The target was a CpsD/CapB family tyrosine-protein kinase from a Chloroflexota bacterium.

Target sequence: MHQVQSVPWHEVIGINGQFGLPTQVLDACRSTSLRIGGPRLTTVGVTSAIRGEGRSMVAQALALIQANDYRRRVVLLELDLENPALAEQLRLAARPGLAELAQGSSAMSEVLQPFGPRLAAITAGASLPAAGAGILEQLRGGVLRAVQQEADVVVMDLPPLITSPYGRQAAQMAEQLVMVIRAGITPLPRVKEAIDSVSPAPAILLNGVHSSLPRWMQTLLSV

Starting minibinder sequence: MIKITEKEYEDEDGDKIKIIKIEKDGEEYTVVILTTKKGTFIIFLEKNASDADIAKIFDEDLR

The predicted pose of the binder on its target:
């Protein structure tokens, strides 16, 4: 554990890390953000059917859009406890994080790590796969509510729906669900299984294509 | 000029898969739409997709 400065996280200015998000991903996430509530969104989970679809990248992009485009305070919460990547990707400390917060061994101020204007993250923390059920239980029991009090919107980087034992349970905590599909690669049976596994229906975000639907195509397809 | 062709499949669960090819200004777009009890979802959008690219969607063994 190390000391954290006593500046409110949403007032931190300047980040040493680089976000590095592709323009096509940002454009898709802007379109998706509008569809799922825009400035009224309070909690969104980002998931996929299987691993390797780009969930963490999309979660980061959605967080950035909420903070920059809507000027909201955002907490990016890592719930992929089996394969955490957020600390490395954002150049943050891996611990303490959600695991320590859920266990009561770390306070909220110790786990919130600013990474941009209006942006803070909570990493997975100590990634012990066997502890996942207990961590989700604590989230449901009050920890998620405590996180929600720190921000205008919580973006949850969720585990995959099909290949993680915790995916469906974690997805139930989100107000809105975004399911990432790696275009041209993810098998249709996996996509169908994942959609069937959640209620209500998720918003679909296609990763790895030419951006969102052109306006002329939206009109043509009645979407 | 826009030219549209469609091909539709129905699986044993009653779910529908529609493959739409749209040609506009010398470019071809392929859209795959999945319709289930939970709704209608665009699950594939690619510019100038080959038949092989589209066939990969149905293959469970991709890694």

All structures and binding outcomes here were computed by a prediction model, and none were measured.

The first variant carried L34Q, in the binder's third strand, and its affinity was estimated to be lower than that of the parent sequence, meaning the best design so far. The change put a polar amide in place of a hydrophobic side chain. Neither the starting design nor the variant docked reliably, so no contact could explain the drop.

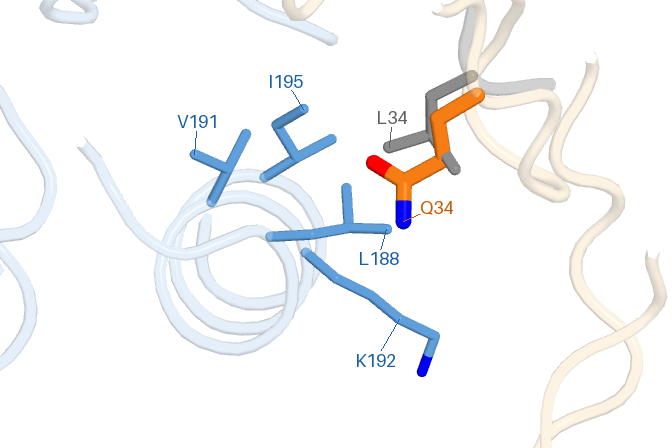
L34Q near target Leu188, Val191, Lys192 and Ile195, with the old side chain in gray, the new one in orange and the target's residues in blue. Each close-up shows one of several predicted models, with close polar atoms joined by dashes; the description keeps to bonds found in a majority of the models.

The pair I22E and I43L, in strands 2 and 4, was expected to come out behind the parent sequence if tested. One change introduced a charge and the other only moved a side-chain branch. The charge seemed the likelier cause, but the two were not separated and the binding mode remained uncertain.

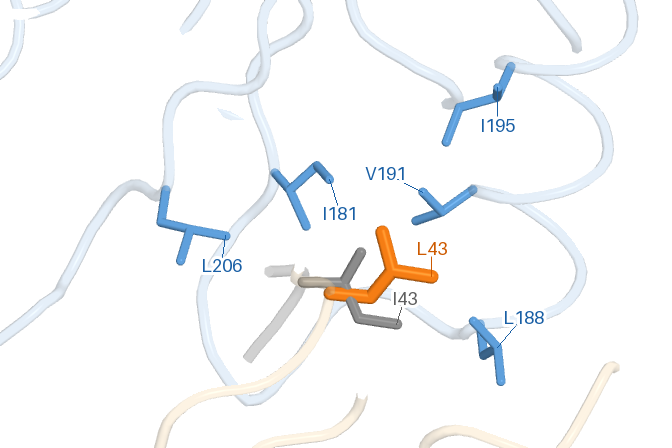
I43L, shown with target Ile181, Leu188, Val191, Ile195 and Leu206.

With L45N in strand 4, predicted affinity was essentially unchanged. Asparagine is much more polar than leucine, but without a settled interface, this said little about what the position preferred.

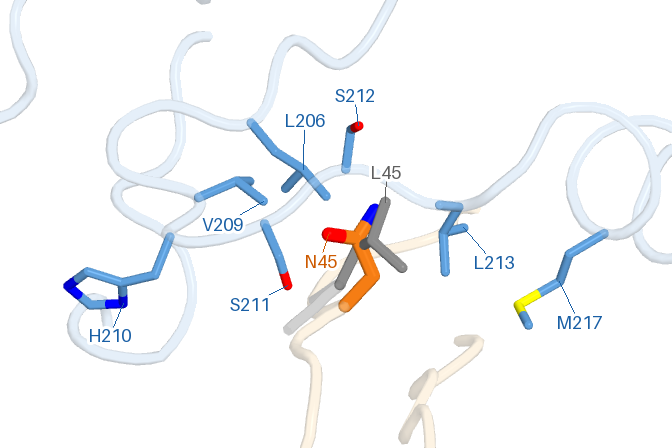
L45N and the target's Leu206, His210, Leu213 and Met217.

Given I22V, the modelled complex was about as stable as before. Valine kept the branched, hydrophobic character of isoleucine with one carbon fewer, and the binder still had no well-defined place on the target.

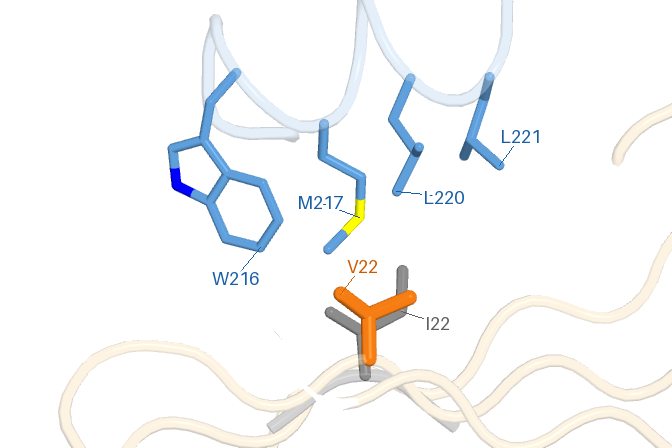
I22V beside target Trp216, Met217, Leu220 and Leu221.

The affinity of the Y29G variant was estimated to be close to that of the parent sequence. Removing an entire aromatic side chain from strand 3 is drastic, but Tyr29 had no dependable target contacts to lose.

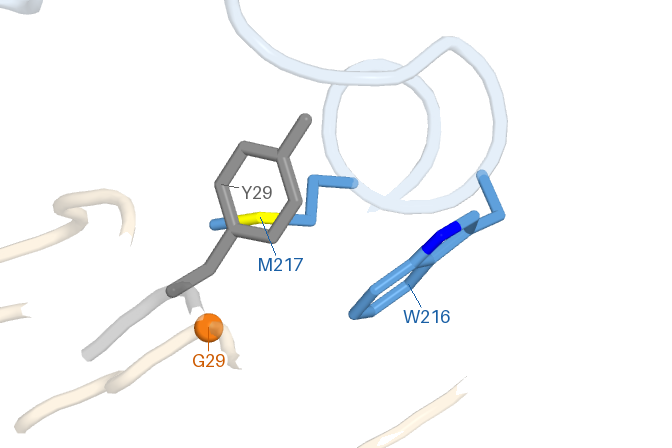
Y29G with target Trp216 and Met217.

F41R, in strand 4, was predicted to fall behind the parent sequence. A long, charged side chain replacing an aromatic ring may have disturbed hydrophobic packing, though neither complex was defined well enough to show it.

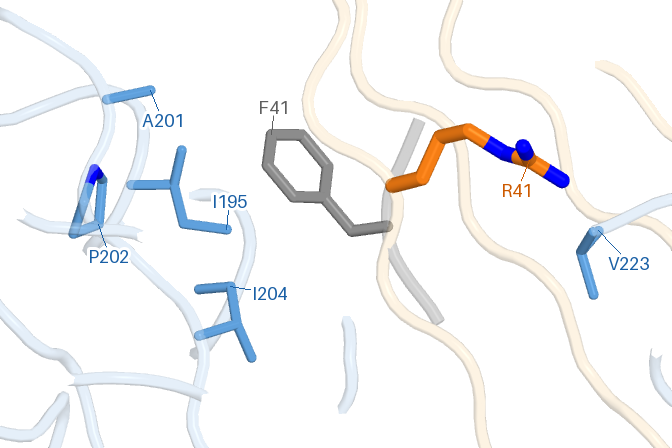
F41R among target Ile195, Ala201, Pro202 and Ile204.

Once L45I and K47P were both in strand 4, computed affinity stayed about where it was. The first was a conservative swap, while the second removed a charge and constrained the backbone. The docking stayed unresolved.

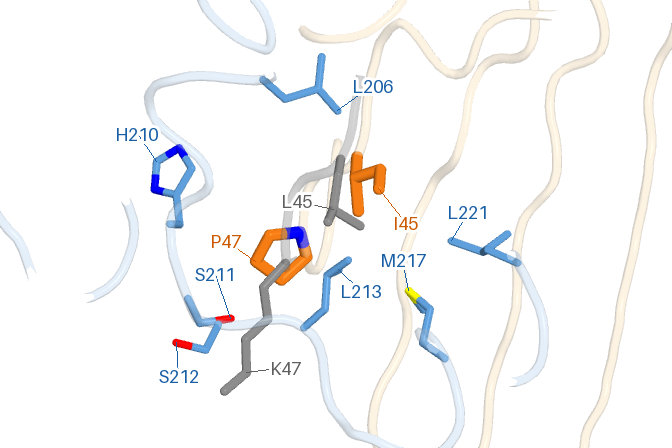
L45I and K47P, drawn with target Leu206, His210, Leu213 and Met217.

F44W, also in strand 4, left the predicted stability of the complex much the same. A larger ring here was not enough to settle the binder on the target, and the starting design remained the parent sequence.

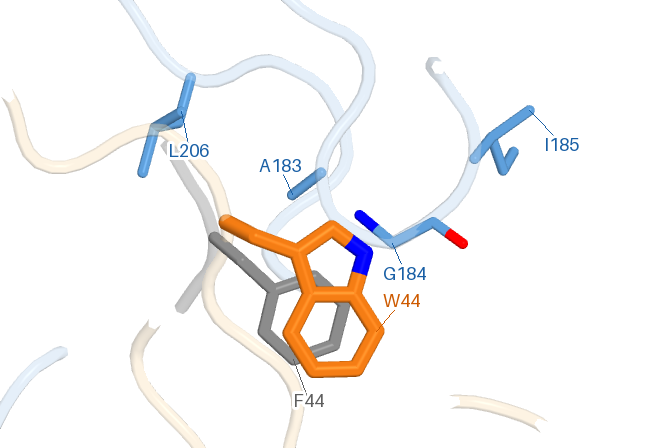
F44W next to target Ala183, Gly184, Ile185 and Leu206.

The variant combining Y29W and F44Y had a higher estimated affinity than the parent sequence. For the first time, the binder docked convincingly. Its Trp29 lay against the target's Pro214, Trp216 and Met217, a nonpolar patch well suited to a broad indole ring. Its Tyr44 rested on the target loop at Ala183 and Gly184, small residues that can let a ring approach the backbone. Neither change was tried alone, so the credit belonged to the pair, and both were carried forward.

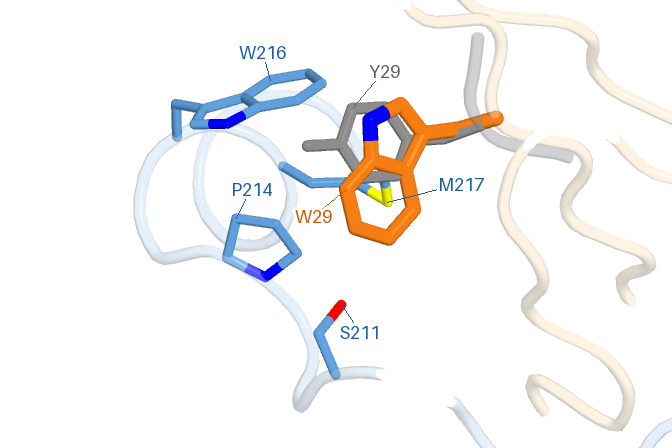
Y29W with target Ser211, Pro214, Trp216 and Met217.

K24N together with T35F was expected to trail the new parent sequence in a test. The binder's Lys24, in strand 2, had leaned on target Trp216, and asparagine lacks the long carbon chain that lets lysine lie along a ring. Thr35, in strand 3, had made no consistent target contact, though phenylalanine there could have crowded the binder's own fold. Either change might have explained why the docking became uncertain again.

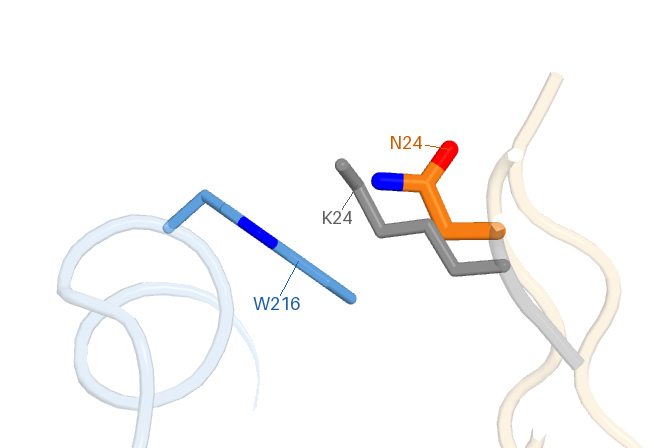
K24N alongside target Trp216.

With L34T and K38R, predicted affinity fell sharply. The binder's Leu34 had touched target Leu188 and Lys192. Its Lys38, in the loop after strand 3, had sat against target Ile195 and Asp196 and hydrogen-bonded to their backbone and that of Val198. The variant had no reliable binding mode. Threonine, like glutamine earlier, may have been too polar at position 34, while arginine kept the charge at 38 but may have fitted those backbone groups poorly. The blame could not be divided.

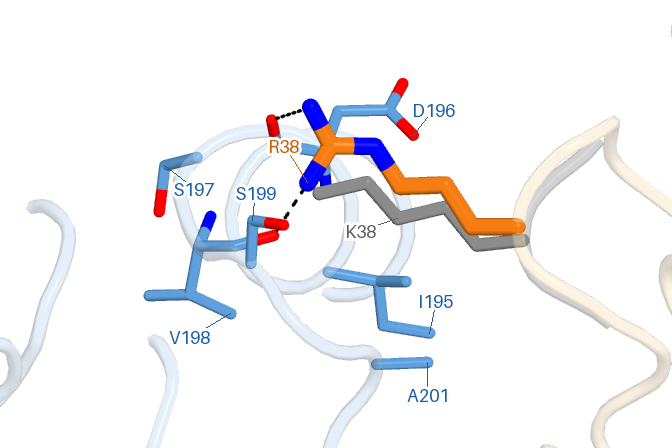
K38R and target Ile195, Asp196, Val198 and Ala201.

When the binder took on I22A and L45M, the modelled complex was about as stable as before. Ala22 still reached target Trp216 and Met217 but lost Leu220. Met45 kept Leu45's contact with target Leu213 and traded Met217 for Leu206 and Val209. Elsewhere, binder Ile2 picked up target Trp216 and Trp29 picked up Leu213, while binder Leu34 and Glu60 lost target Leu188 and Pro189, respectively. Gains and losses apparently balanced, and neither change was kept.

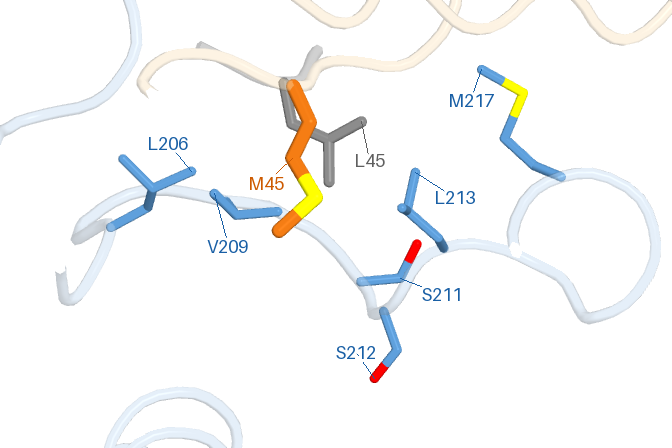
L45M surrounded by target Leu206, Val209, Leu213 and Met217.

The affinity of the variant with T40I and E46M, both in strand 4, was estimated to be far higher than that of the parent sequence. Thr40 had made no lasting target contact, whereas Ile40 nestled against target Ile195, Ala201 and Ile204. Replacing a hydroxyl with hydrocarbon suited that greasy surface. Glu46 had hydrogen-bonded to target His210, and Met46 gave that up and only grazed Gly184.

The binder also shifted. Its Ile42 gained target Val191 and Ile204, and its Ile43 gained Leu213, while its Ile17, Trp29 and Val31 lost target Leu188, Pro214 and Met217, respectively. Closer hydrophobic packing along strand 4 was a plausible explanation, although the share of each change was unknown. Both entered the parent sequence.

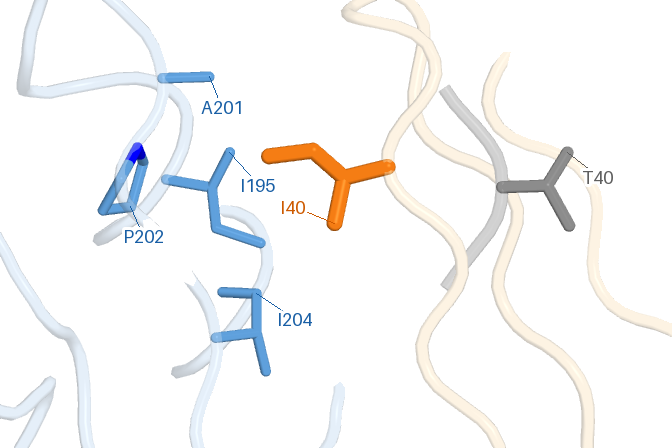
T40I with target Ile195, Ala201, Pro202 and Ile204.

T36H, in strand 3, was predicted to come out ahead of the parent sequence. Thr36 had only brushed target Ile195. The larger His36 lay against Lys192 and Ile195 on the target helix and hydrogen-bonded to Asp196, and the neighboring binder Lys37 gained a salt bridge to that same aspartate. A ring that both packs and hydrogen-bonds probably suited this partly charged surface. The change was kept.

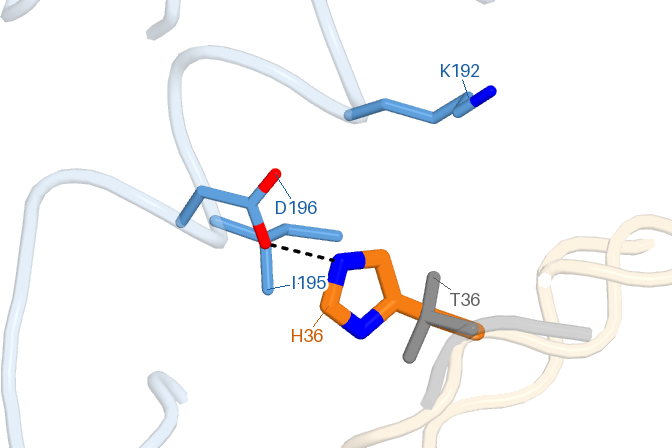
T36H beside target Lys192, Ile195 and Asp196.

Once I42Y and L45F were in the sequence, computed affinity was much lower. The binder's Ile42 had fitted against target Val191 and Ile204, and its Leu45 against His210, Leu213 and Met217. With two rigid rings in strand 4, the binder no longer docked with any certainty. Overcrowding seemed likely, but it could not be pinned on either position.

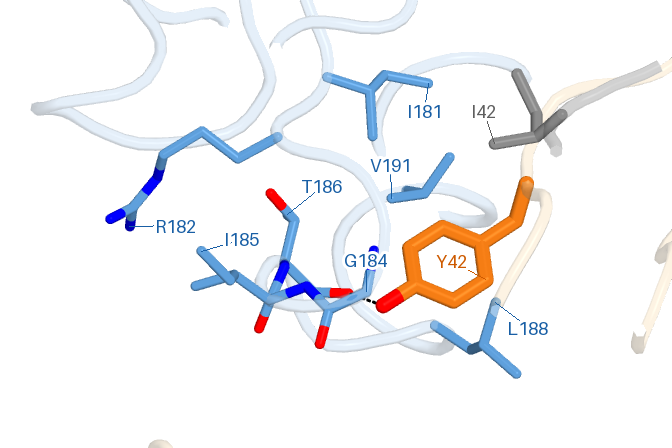
I42Y, shown with target Ile181, Thr186, Leu188 and Val191.

The best design overall carried Y29W, T36H, T40I, F44Y and E46M. It had a well-defined modelled interface and was predicted to bind far better than the starting design.

Final sequence: MIKITEKEYEDEDGDKIKIIKIEKDGEEWTVVILTHKKGIFIIYLMKNASDADIAKIFDEDLR

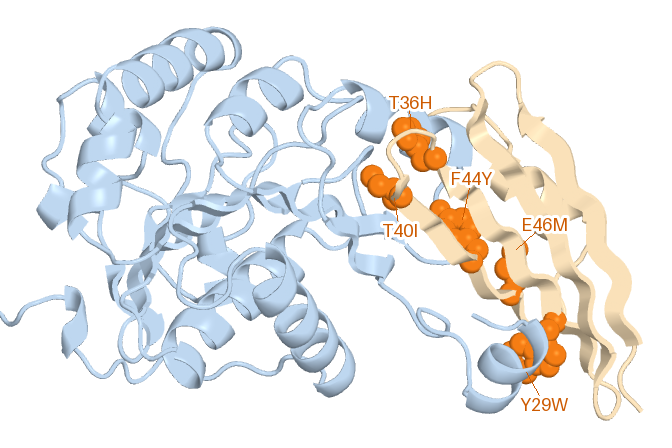
The whole final complex, with the target in pale blue, the binder in pale orange and the side chains that differ from the start as orange spheres.

For this target, the predictions favored a largely hydrophobic binder sheet. Along strand 4, that meant aliphatic residues at 40 and 42 against target Val191, Ile195, Ala201 and Ile204, and at 43 and 45 against Leu213. They also favored two aromatics, introduced together: Trp29 on target Trp216 and Met217, and Tyr44 on the loop around Gly184, where it hydrogen-bonded to the Thr186 backbone in the final model. Binder Ile22 and Lys24 helped cover target Trp216, while Leu34, Ile57 and Phe58 met Leu188.

Around the target's Lys192 and Asp196, the favored chemistry was more polar. Binder Asp11, Asp13 and Asp15 paired with the lysine, His36 and Lys37 engaged the aspartate, and Lys38 bonded to nearby backbone. His36 was the only improvement traced to a single change.

The predictions argued against polar residues at binder position 34 and arginine at 41. With less certainty, since these came in pairs, they also argued against a negative charge at 22, replacing Lys24 or Lys38, and aromatic rings at 35, 42 or 45.